Designing an antibody against the KTSC domain

This site on the KTSC domain poses a mixed chemical problem. Lysines, with charged tips on long hydrocarbon stems, lie among tyrosine rings, acidic side chains and a glycine-containing loop. A binder has to cover this surface without burying charges that lack partners.

The target sequence is: MYFYDKCLNQEIIMKKVKSSNISYIGYFESDSLLYICFNETESVYRYKNIPKSLYNKLMEAKSKGTFLSEKIKPFPKKYSYKKLKGGIYAR

The starting binder, an antibody Fv, is: VH: QVQLVQSGAEVKKPGASVKVSCKASGYTFIFHAINWVRQATGQGLEWMGGMLPVLNLAGYAQKFQGRVTMTTNTAISTAYMELSSLRSEDTAVYYCVREQVVAGPDYEDEIFDPWGQGTLVTVSS VL: QSVLTQPPSASGTPGQRVTISCSGSSSNIGANGVSWYQQLPGTAPKLLIYSNNNRPSGVPDRFSGSKSGTSASLAIGGLQSEDEADYYCAASERGSFFGQVFGGGTRLTVL

In silico complex, binder last:
Amino acid sequence: MYFYDKCLNQEIIMKKVKSSNISYIGYFESDSLLYICFNETESVYRYKNIPKSLYNKLMEAKSKGTFLSEKIKPFPKKYSYKKLKGGIYAR
Amino acid sequence: QVQLVQSGAEVKKPGASVKVSCKASGYTFIFHAINWVRQATGQGLEWMGGMLPVLNLAGYAQKFQGRVTMTTNTAISTAYMELSSLRSEDTAVYYCVREQVVAGPDYEDEIFDPWGQGTLVTVSS
Amino acid sequence: QSVLTQPPSASGTPGQRVTISCSGSSSNIGANGVSWYQQLPGTAPKLLIYSNNNRPSGVPDRFSGSKSGTSASLAIGGLQSEDEADYYCAASERGSFFGQVFGGGTRLTVL
Repeated sequence: MYFYDKCLNQEIIMKKVKSSNISYIGYFESDSLLYICFNETESVYRYKNIPKSLYNKLMEAKSKGTFLSEKIKPFPKKYSYKKLKGGIYAR
Repeated sequence: QVQLVQSGAEVKKPGASVKVSCKASGYTFIFHAINWVRQATGQGLEWMGGMLPVLNLAGYAQKFQGRVTMTTNTAISTAYMELSSLRSEDTAVYYCVREQVVAGPDYEDEIFDPWGQGTLVTVSS
Repeated sequence: QSVLTQPPSASGTPGQRVTISCSGSSSNIGANGVSWYQQLPGTAPKLLIYSNNNRPSGVPDRFSGSKSGTSASLAIGGLQSEDEADYYCAASERGSFFGQVFGGGTRLTVL
């Protein structure tokens, strides 16, 4: 599954995950960008300045929703985010 | 200046097909979707579908699924819309329009700008 | 029929202020920015307002937009005879890769 970041002109690989509130997670390593698609809204959010090690811990977490809420969302100045336009698609 | 220039008016019989062209200039063609919107005389705007050239990805409104094909020739920055099995109800002006992402501080939005001049397709026996 | 609901007509006299309403749902206007398009007689639509209340370069400041919940409004102050046109609201649907849903259009007459 994919998401196209129209402002960066970049296709992002989005991985389906088992979570009550997250449907897909993507990571663009060269720019340290994390992409989260939420179940309820189907909206994609891009988080900046996410190191690869933090992304790996998120993907290994038992509860990805809890990890996001405790380790990323509380630090909006460090991990600033934006709601993006578009949706998830298959090729 | 960003510009979309469409092919000329067409007269078709029921059951035929039409292919309208849309030549783009003044921007990087492959990074912006071209959408197609039609307008029957005295009626509102109706979205038909869109095509993003960089991904070679098209999506169509359910009403037109199976009758419409949207393609591009990226070497000449040109988009095409082909509508088959024409009926009198397909008589309309057909517009191509560039879809552009505009960024705000908290979210992105999409707009249609610019529009082509329109192509009248008349379907009559 | 149109996904977004607009009055079919509106009118005003030169110098007055007129508003045009647009009603949608949580999946379109409630989730995404609202655009307004002006269509002068015999011409293609032109972008007038985007992201609820922003004007592109070249659009006079007497055109303004607003949004509340699932409804939007276009206001035209200092009405002029050249404002006689059809006006369409539009928004993307949530989760859609392409396109916008449109209102049915409002024909503005300047009396």

All structures and binding outcomes here come from computation, not from experiment. Binder residues carry H: for the heavy chain or L: for the light chain, and target residues have no prefix. Numbering is sequential along each chain and follows no antibody scheme.

In the starting model, hydrophobic residues of CDR-H2 cover Tyr4 and Tyr89, while CDR-H3 pairs its backbone with that of Lys83 and forms salt bridges to Lys6. The light chain reaches Lys6, Thr41, Lys83 and Tyr89. Each round is compared with the working design, meaning the best so far.

In round 1, what follows from glutamine in place of H:Phe31, glutamine in place of H:Asp109 and tyrosine in place of H:Glu110?

Prediction: The variant ranks lower and is dropped. Beforehand, H:Phe31 rests against Asn9, H:Asp109 grazes Lys85, and H:Glu110 lies against Lys85 while forming a salt bridge with Lys6. The variant cannot be placed reliably, so its contacts are unknown. A ring at H:110 may fit poorly between the lysines, but no mutation can be blamed alone.

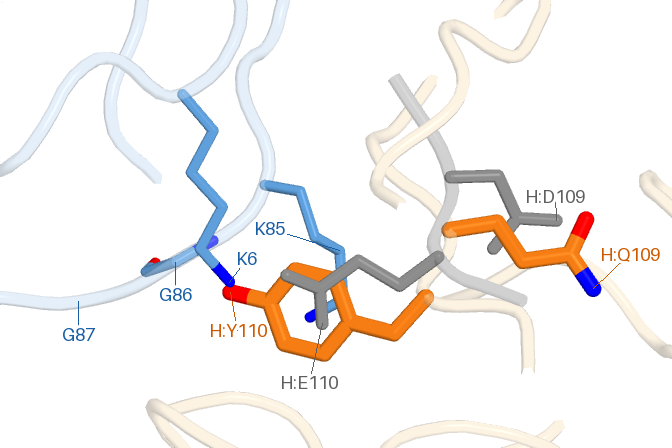
Tyrosine in place of H:Glu110 and glutamine in place of H:Asp109 are laid onto the earlier pose, with old side chains gray, new ones orange, and the target's Lys6, Lys85, Gly86 and Gly87 blue. Only one of the repeated predictions is pictured each time, with dashes for its possible hydrogen bonds; some don't hold up in repeat predictions, and the text doesn't count them.

In round 2, what does glycine in place of L:Asn32 do?

Prediction: It is predicted to be neutral, and the working design stays unchanged. This CDR-L1 asparagine only brushes Lys85, and glycine makes no consistent contact, so there seems to be little to lose.

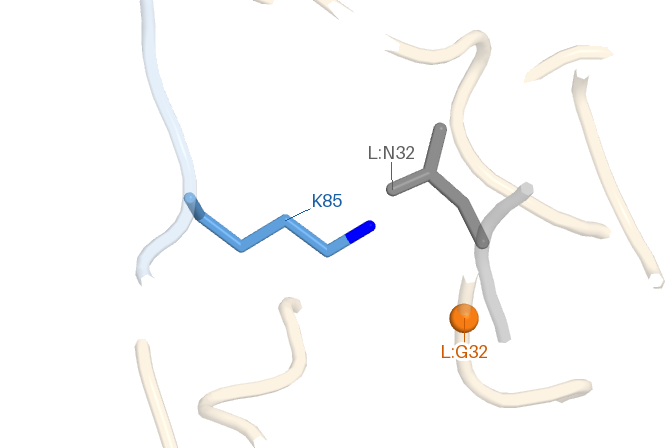
Glycine in place of L:Asn32 is shown with Lys85.

How does round 3 fare, with isoleucine in place of H:Phe31 and proline in place of H:Leu55?

Prediction: The pair is expected to hurt and is not kept. H:Phe31 in CDR-H1 meets Asn9, and H:Leu55 in CDR-H2 lies against Tyr4 and Tyr89, but the variant's placement is uncertain. Proline has less reach than leucine and restricts the backbone, which could disturb the tyrosine contacts. The isoleucine may also contribute.

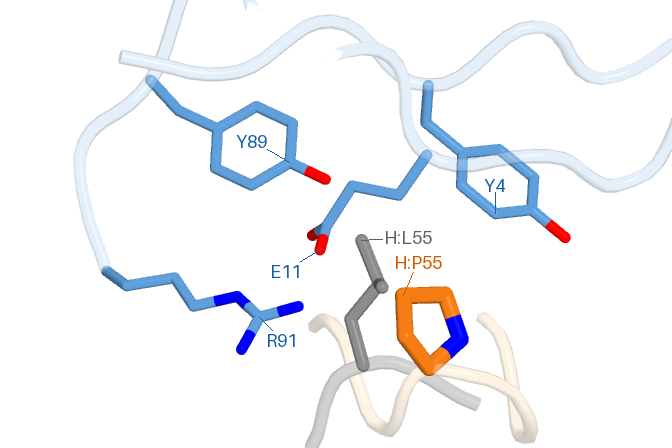
Proline in place of H:Leu55 is shown with Tyr4, Glu11, Tyr89 and Arg91.

In round 4, what is the effect of leucine in place of L:Phe97?

Prediction: It is predicted to be beneficial and enters the working design. The CDR-L3 phenylalanine contacts Tyr89 and hydrogen-bonds to Lys6 through its backbone. Leucine lacks that bond in this model but fits against both Gly87 and Tyr89. Elsewhere, H:Glu110 settles against Lys6 and L:Asn32 against Lys85, suggesting that a smaller hydrophobic side chain lets neighboring loops sit closer.

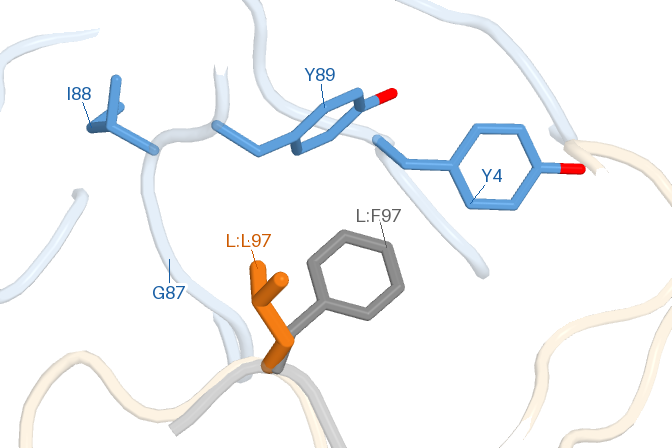
Leucine in place of L:Phe97 is shown with Tyr4, Gly87, Ile88 and Tyr89.

What happens in round 5, with arginine in place of H:Phe31 and leucine in place of H:Glu110?

Prediction: The variant ranks higher, and both mutations carry forward. Arginine preserves the contact with Asn9. Leucine gives up the salt bridge and packing with Lys6 but stays against Lys85, which gains a contact with H:Val101 and loses that with L:Asn32. The salt bridge thus appears dispensable. Leucine may suit the lysine's hydrocarbon stem, although its effect cannot be separated from the arginine's.

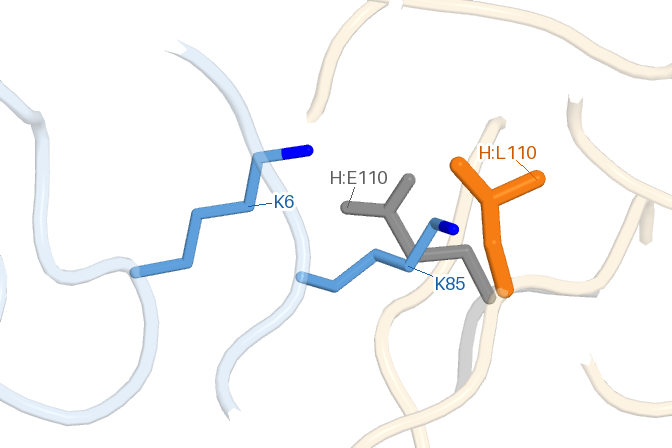
Leucine in place of H:Glu110 is shown with Lys6 and Lys85.

In round 6, what comes of glutamine in place of H:Asp106 and aspartate in place of L:Leu97?

Prediction: This is a large predicted loss, and neither is kept. H:Asp106 pairs backbone to backbone with Lys83, and L:Leu97 covers Gly87 and Tyr89. No dependable arrangement emerges for the variant. Burying a carboxylate beside the tyrosine is one plausible cost, and a change in the shape of CDR-H3 is another.

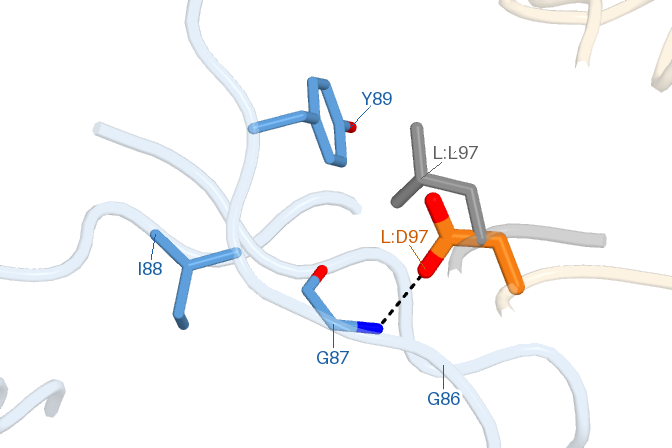
Aspartate in place of L:Leu97 is shown with Gly86, Gly87, Ile88 and Tyr89.

How does round 7 turn out, with arginine in place of H:Tyr107 and serine in place of H:Glu108?

Prediction: The pair is computed to be strongly unfavorable and is discarded. H:Tyr107 only skims Lys82 and Lys83. H:Glu108, although near the like-charged Asp5, contacts Leu84 and Lys85 and hydrogen-bonds to the backbones of Lys83 and Lys85. The new contacts cannot be modelled with confidence, but a more positive loop may be repelled by this lysine-rich stretch.

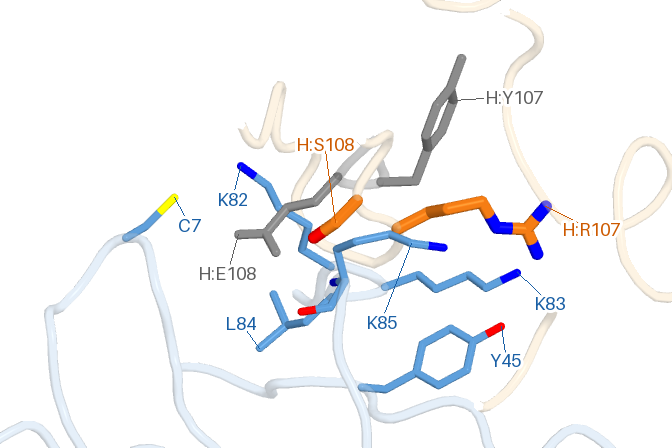
Arginine in place of H:Tyr107 and serine in place of H:Glu108 are laid onto the earlier pose beside Cys7, Tyr45 and Lys82 through Lys85.

In round 8, what do asparagine in place of H:Leu55 and isoleucine in place of H:Leu57 do?

Prediction: The variant ranks far lower, so both leucines stay. Asparagine trades packing against Tyr4 and Tyr89 for a hydrogen bond to Tyr89, while isoleucine maintains the Tyr89 contact at H:57. The polar bond probably fails to repay the lost hydrophobic cover, though isoleucine's different branching may matter too.

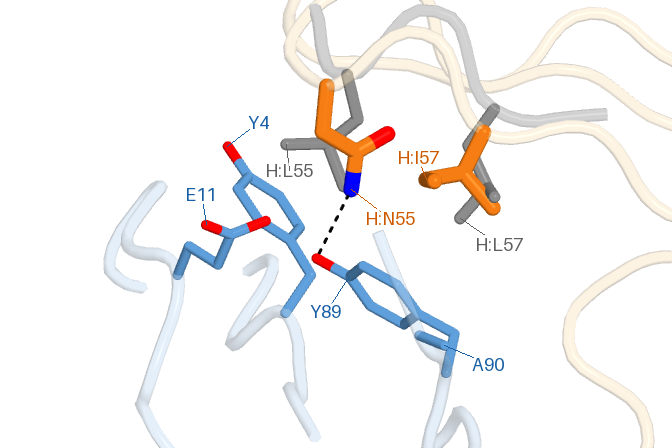
Asparagine in place of H:Leu55 and isoleucine in place of H:Leu57 are shown with Tyr4, Glu11, Tyr89 and Ala90.

What does round 9 yield, with glutamine in place of H:Gly104 and glycine in place of L:Ser96?

Prediction: The pair is expected to help and joins the working design. The backbone at H:104 hydrogen-bonds to Lys82 both before and after, and L:96 remains in faint contact with Gly86 and Gly87. These unchanged contacts do not explain the gain.

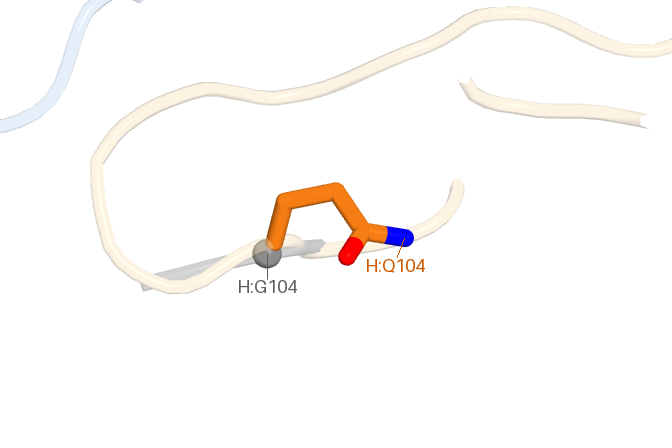
Glutamine in place of H:Gly104 is shown, with no target residue near enough to draw.

In round 10, what follows from phenylalanine in place of both H:Leu110 and L:Gly95?

Prediction: The combination is predicted to be strongly deleterious and is dropped. H:Leu110 rests on Lys85, and L:Gly95 lightly touches Thr41, Glu42 and Gly87. The variant has no trustworthy placement. Either ring could crowd the interface, and replacing glycine could also strain CDR-L3.

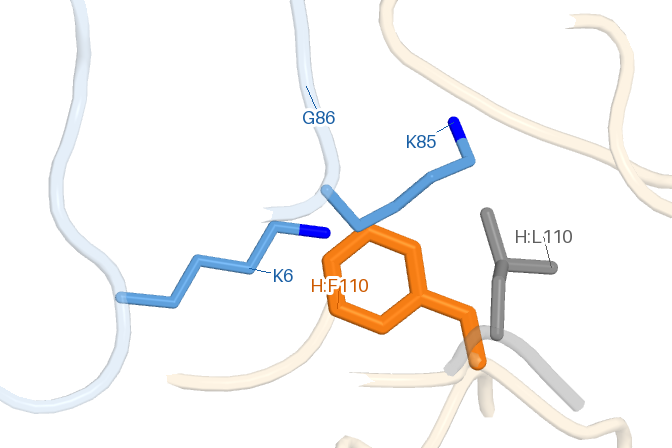
Phenylalanine in place of H:Leu110 is shown with Lys6, Lys85 and Gly86.

In round 11, how does methionine in place of L:Leu97 fare?

Prediction: It ranks about the same, and leucine is retained. Methionine likewise lies against Gly87 and Tyr89, although the salt bridge from H:Glu99 to Lys6 disappears. The position seems to accept another nonpolar side chain of similar size.

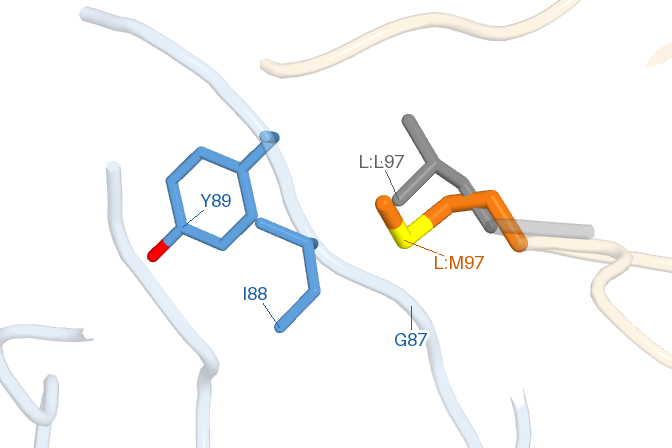
Methionine in place of L:Leu97 is shown with Gly87, Ile88 and Tyr89.

In round 12, what is the effect of tyrosine in place of H:Glu108?

Prediction: It brings a large predicted loss, so glutamate stays. Tyrosine preserves the backbone pairing with Lys83 and the Leu84 contact, reaches Cys7 and Lys82, and removes the like charge near Asp5. It also gives up the packing and hydrogen bond with Lys85. This single mutation suggests that an acid suits the largely basic surroundings better than a bulky neutral ring.

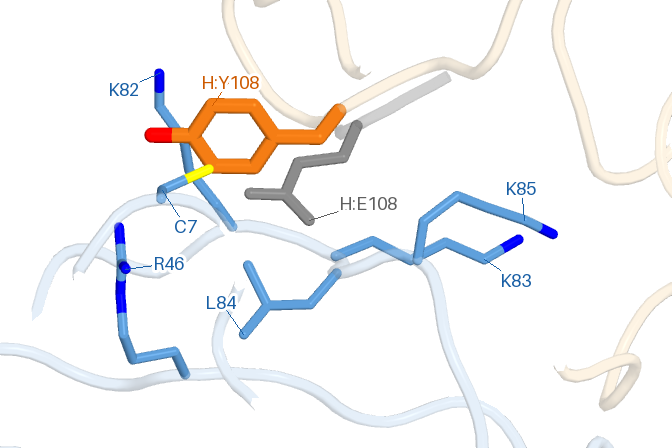
Tyrosine in place of H:Glu108 is shown with Cys7, Arg46 and Lys82 through Lys85.

What happens in round 13, with isoleucine in place of H:Leu57 and glutamate in place of L:Gly96?

Prediction: The pair is computed to be unfavorable and is not kept. Isoleucine still meets Tyr89, and glutamate adds only a glancing contact with Lys85 to those with Gly86 and Gly87. Such small differences leave the loss unexplained.

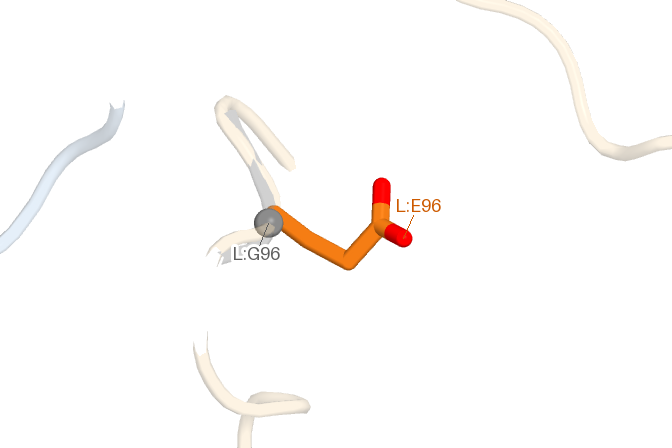
Glutamate in place of L:Gly96 is shown, with no target residue close enough to include.

In round 14, what comes of phenylalanine in place of H:Leu55 and glutamate in place of L:Leu97?

Prediction: The variant ranks far lower and is set aside. Both leucines contact Tyr89, with H:Leu55 also on Tyr4 and L:Leu97 on Gly87. Where their replacements sit is uncertain. As in round 6, an acid at L:97 may be costly to bury, but again a second mutation could be responsible.

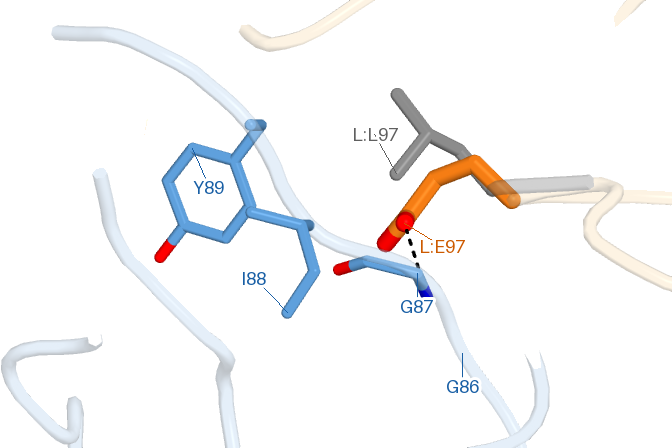
Glutamate in place of L:Leu97 is shown with Gly86, Gly87, Ile88 and Tyr89.

How does round 15 turn out, with valine in place of H:Leu52, serine in place of L:Gly33 and asparagine in place of L:Ser92?

Prediction: This is a large predicted gain, and all three mutations carry forward. Valine keeps the Tyr4 contact. L:Ser33 hydrogen-bonds to Lys85 where glycine has no lasting contact, and L:Asn92 sits against that lysine where serine only grazes it. Elsewhere, the H:Arg31 backbone bonds to Asn9, H:Glu99 settles against Lys6, H:Leu55 exchanges Tyr89 for Glu11, and H:Glu108 loses its packing and hydrogen bond with Lys85. Closer enclosure of Lys85 by the light chain is a plausible cause, though no mutation is tested alone.

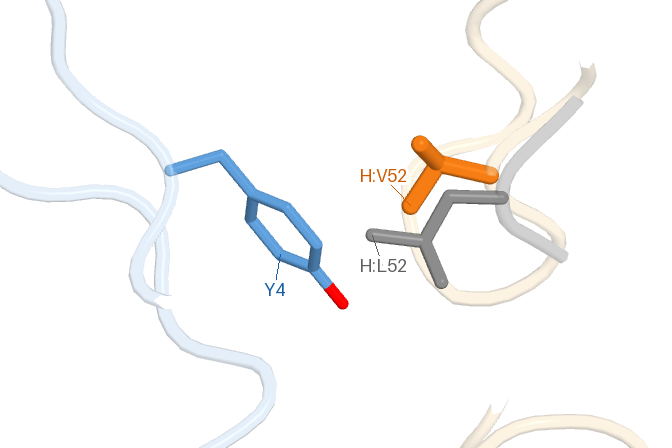
Valine in place of H:Leu52 is shown with Tyr4, the old binder laid onto the new pose.

In round 16, what do phenylalanine in place of H:Leu110 and serine in place of L:Gly96 do?

Prediction: They are expected to hurt greatly, and neither is kept. In the working design, H:Leu110 now contacts Lys6 and Lys85, and L:Gly96 pairs backbone to backbone with Gly87. Phenylalanine retains only Lys85, while serine merely brushes Gly86 and Gly87. The hydrogen bonds from H:Arg31 to Asn9 and from L:Arg94 to the Thr41 backbone also vanish, suggesting that added bulk at either position shifts the binder.

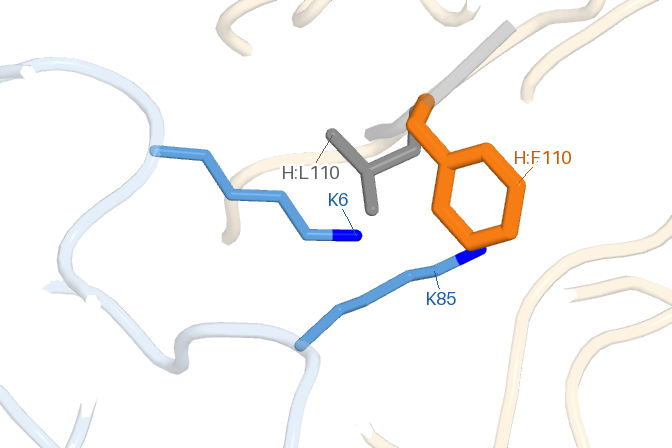
Phenylalanine in place of H:Leu110 is shown with Lys6 and Lys85.

The best design overall is that of round 15, which ranks far higher than the start and has a confidently predicted interface. Its new residues are H:Arg31, H:Val52, H:Gln104, H:Leu110, L:Ser33, L:Asn92, L:Gly96 and L:Leu97.

Its sequence is: VH: QVQLVQSGAEVKKPGASVKVSCKASGYTFIRHAINWVRQATGQGLEWMGGMVPVLNLAGYAQKFQGRVTMTTNTAISTAYMELSSLRSEDTAVYYCVREQVVAQPDYEDLIFDPWGQGTLVTVSS VL: QSVLTQPPSASGTPGQRVTISCSGSSSNIGANSVSWYQQLPGTAPKLLIYSNNNRPSGVPDRFSGSKSGTSASLAIGGLQSEDEADYYCAANERGGLFGQVFGGGTRLTVL

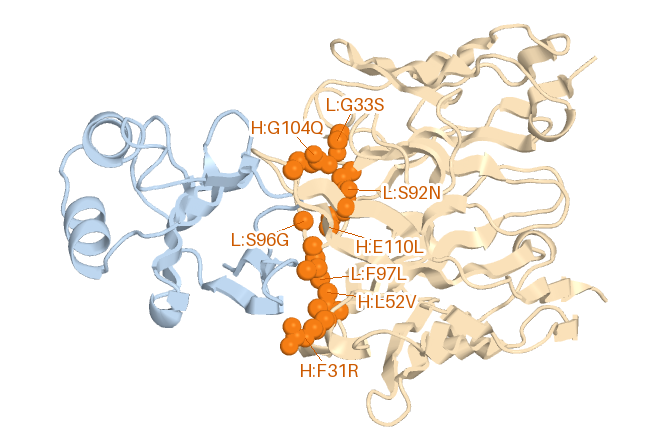
The whole final complex is shown with the target pale blue, the binder pale orange and side chains that differ from the start as orange spheres.

Against this target, the predictions favor surrounding the lysines with both polar and aliphatic partners. Lys85 receives a salt bridge from H:Asp109, a hydrogen bond from L:Ser33, and packing from L:Asn32, L:Asn92 and H:Leu110. Lys6 pairs with H:Glu99 and rests against H:Val101 and H:Leu110. The backbones of H:Asp106 and H:Glu108 anchor CDR-H3 to Lys83, and glutamate is favored at H:108, where it forms a salt bridge with Arg46 in the final model.

Over Tyr4 and Tyr89, the predictions favor moderate aliphatic side chains: valines at H:52 and H:54, leucines at H:55 and H:57, and leucine or methionine at L:97. Glycine at L:96 appears to suit the close approach to Gly87.

The clearest mutation to avoid is tyrosine at H:108. With less certainty, because each comes with other mutations, the predictions also disfavor aromatic rings at H:110 or L:95, acids at L:97, replacements for H:Leu55 or H:Leu57, and a more positive charge at H:107 and H:108.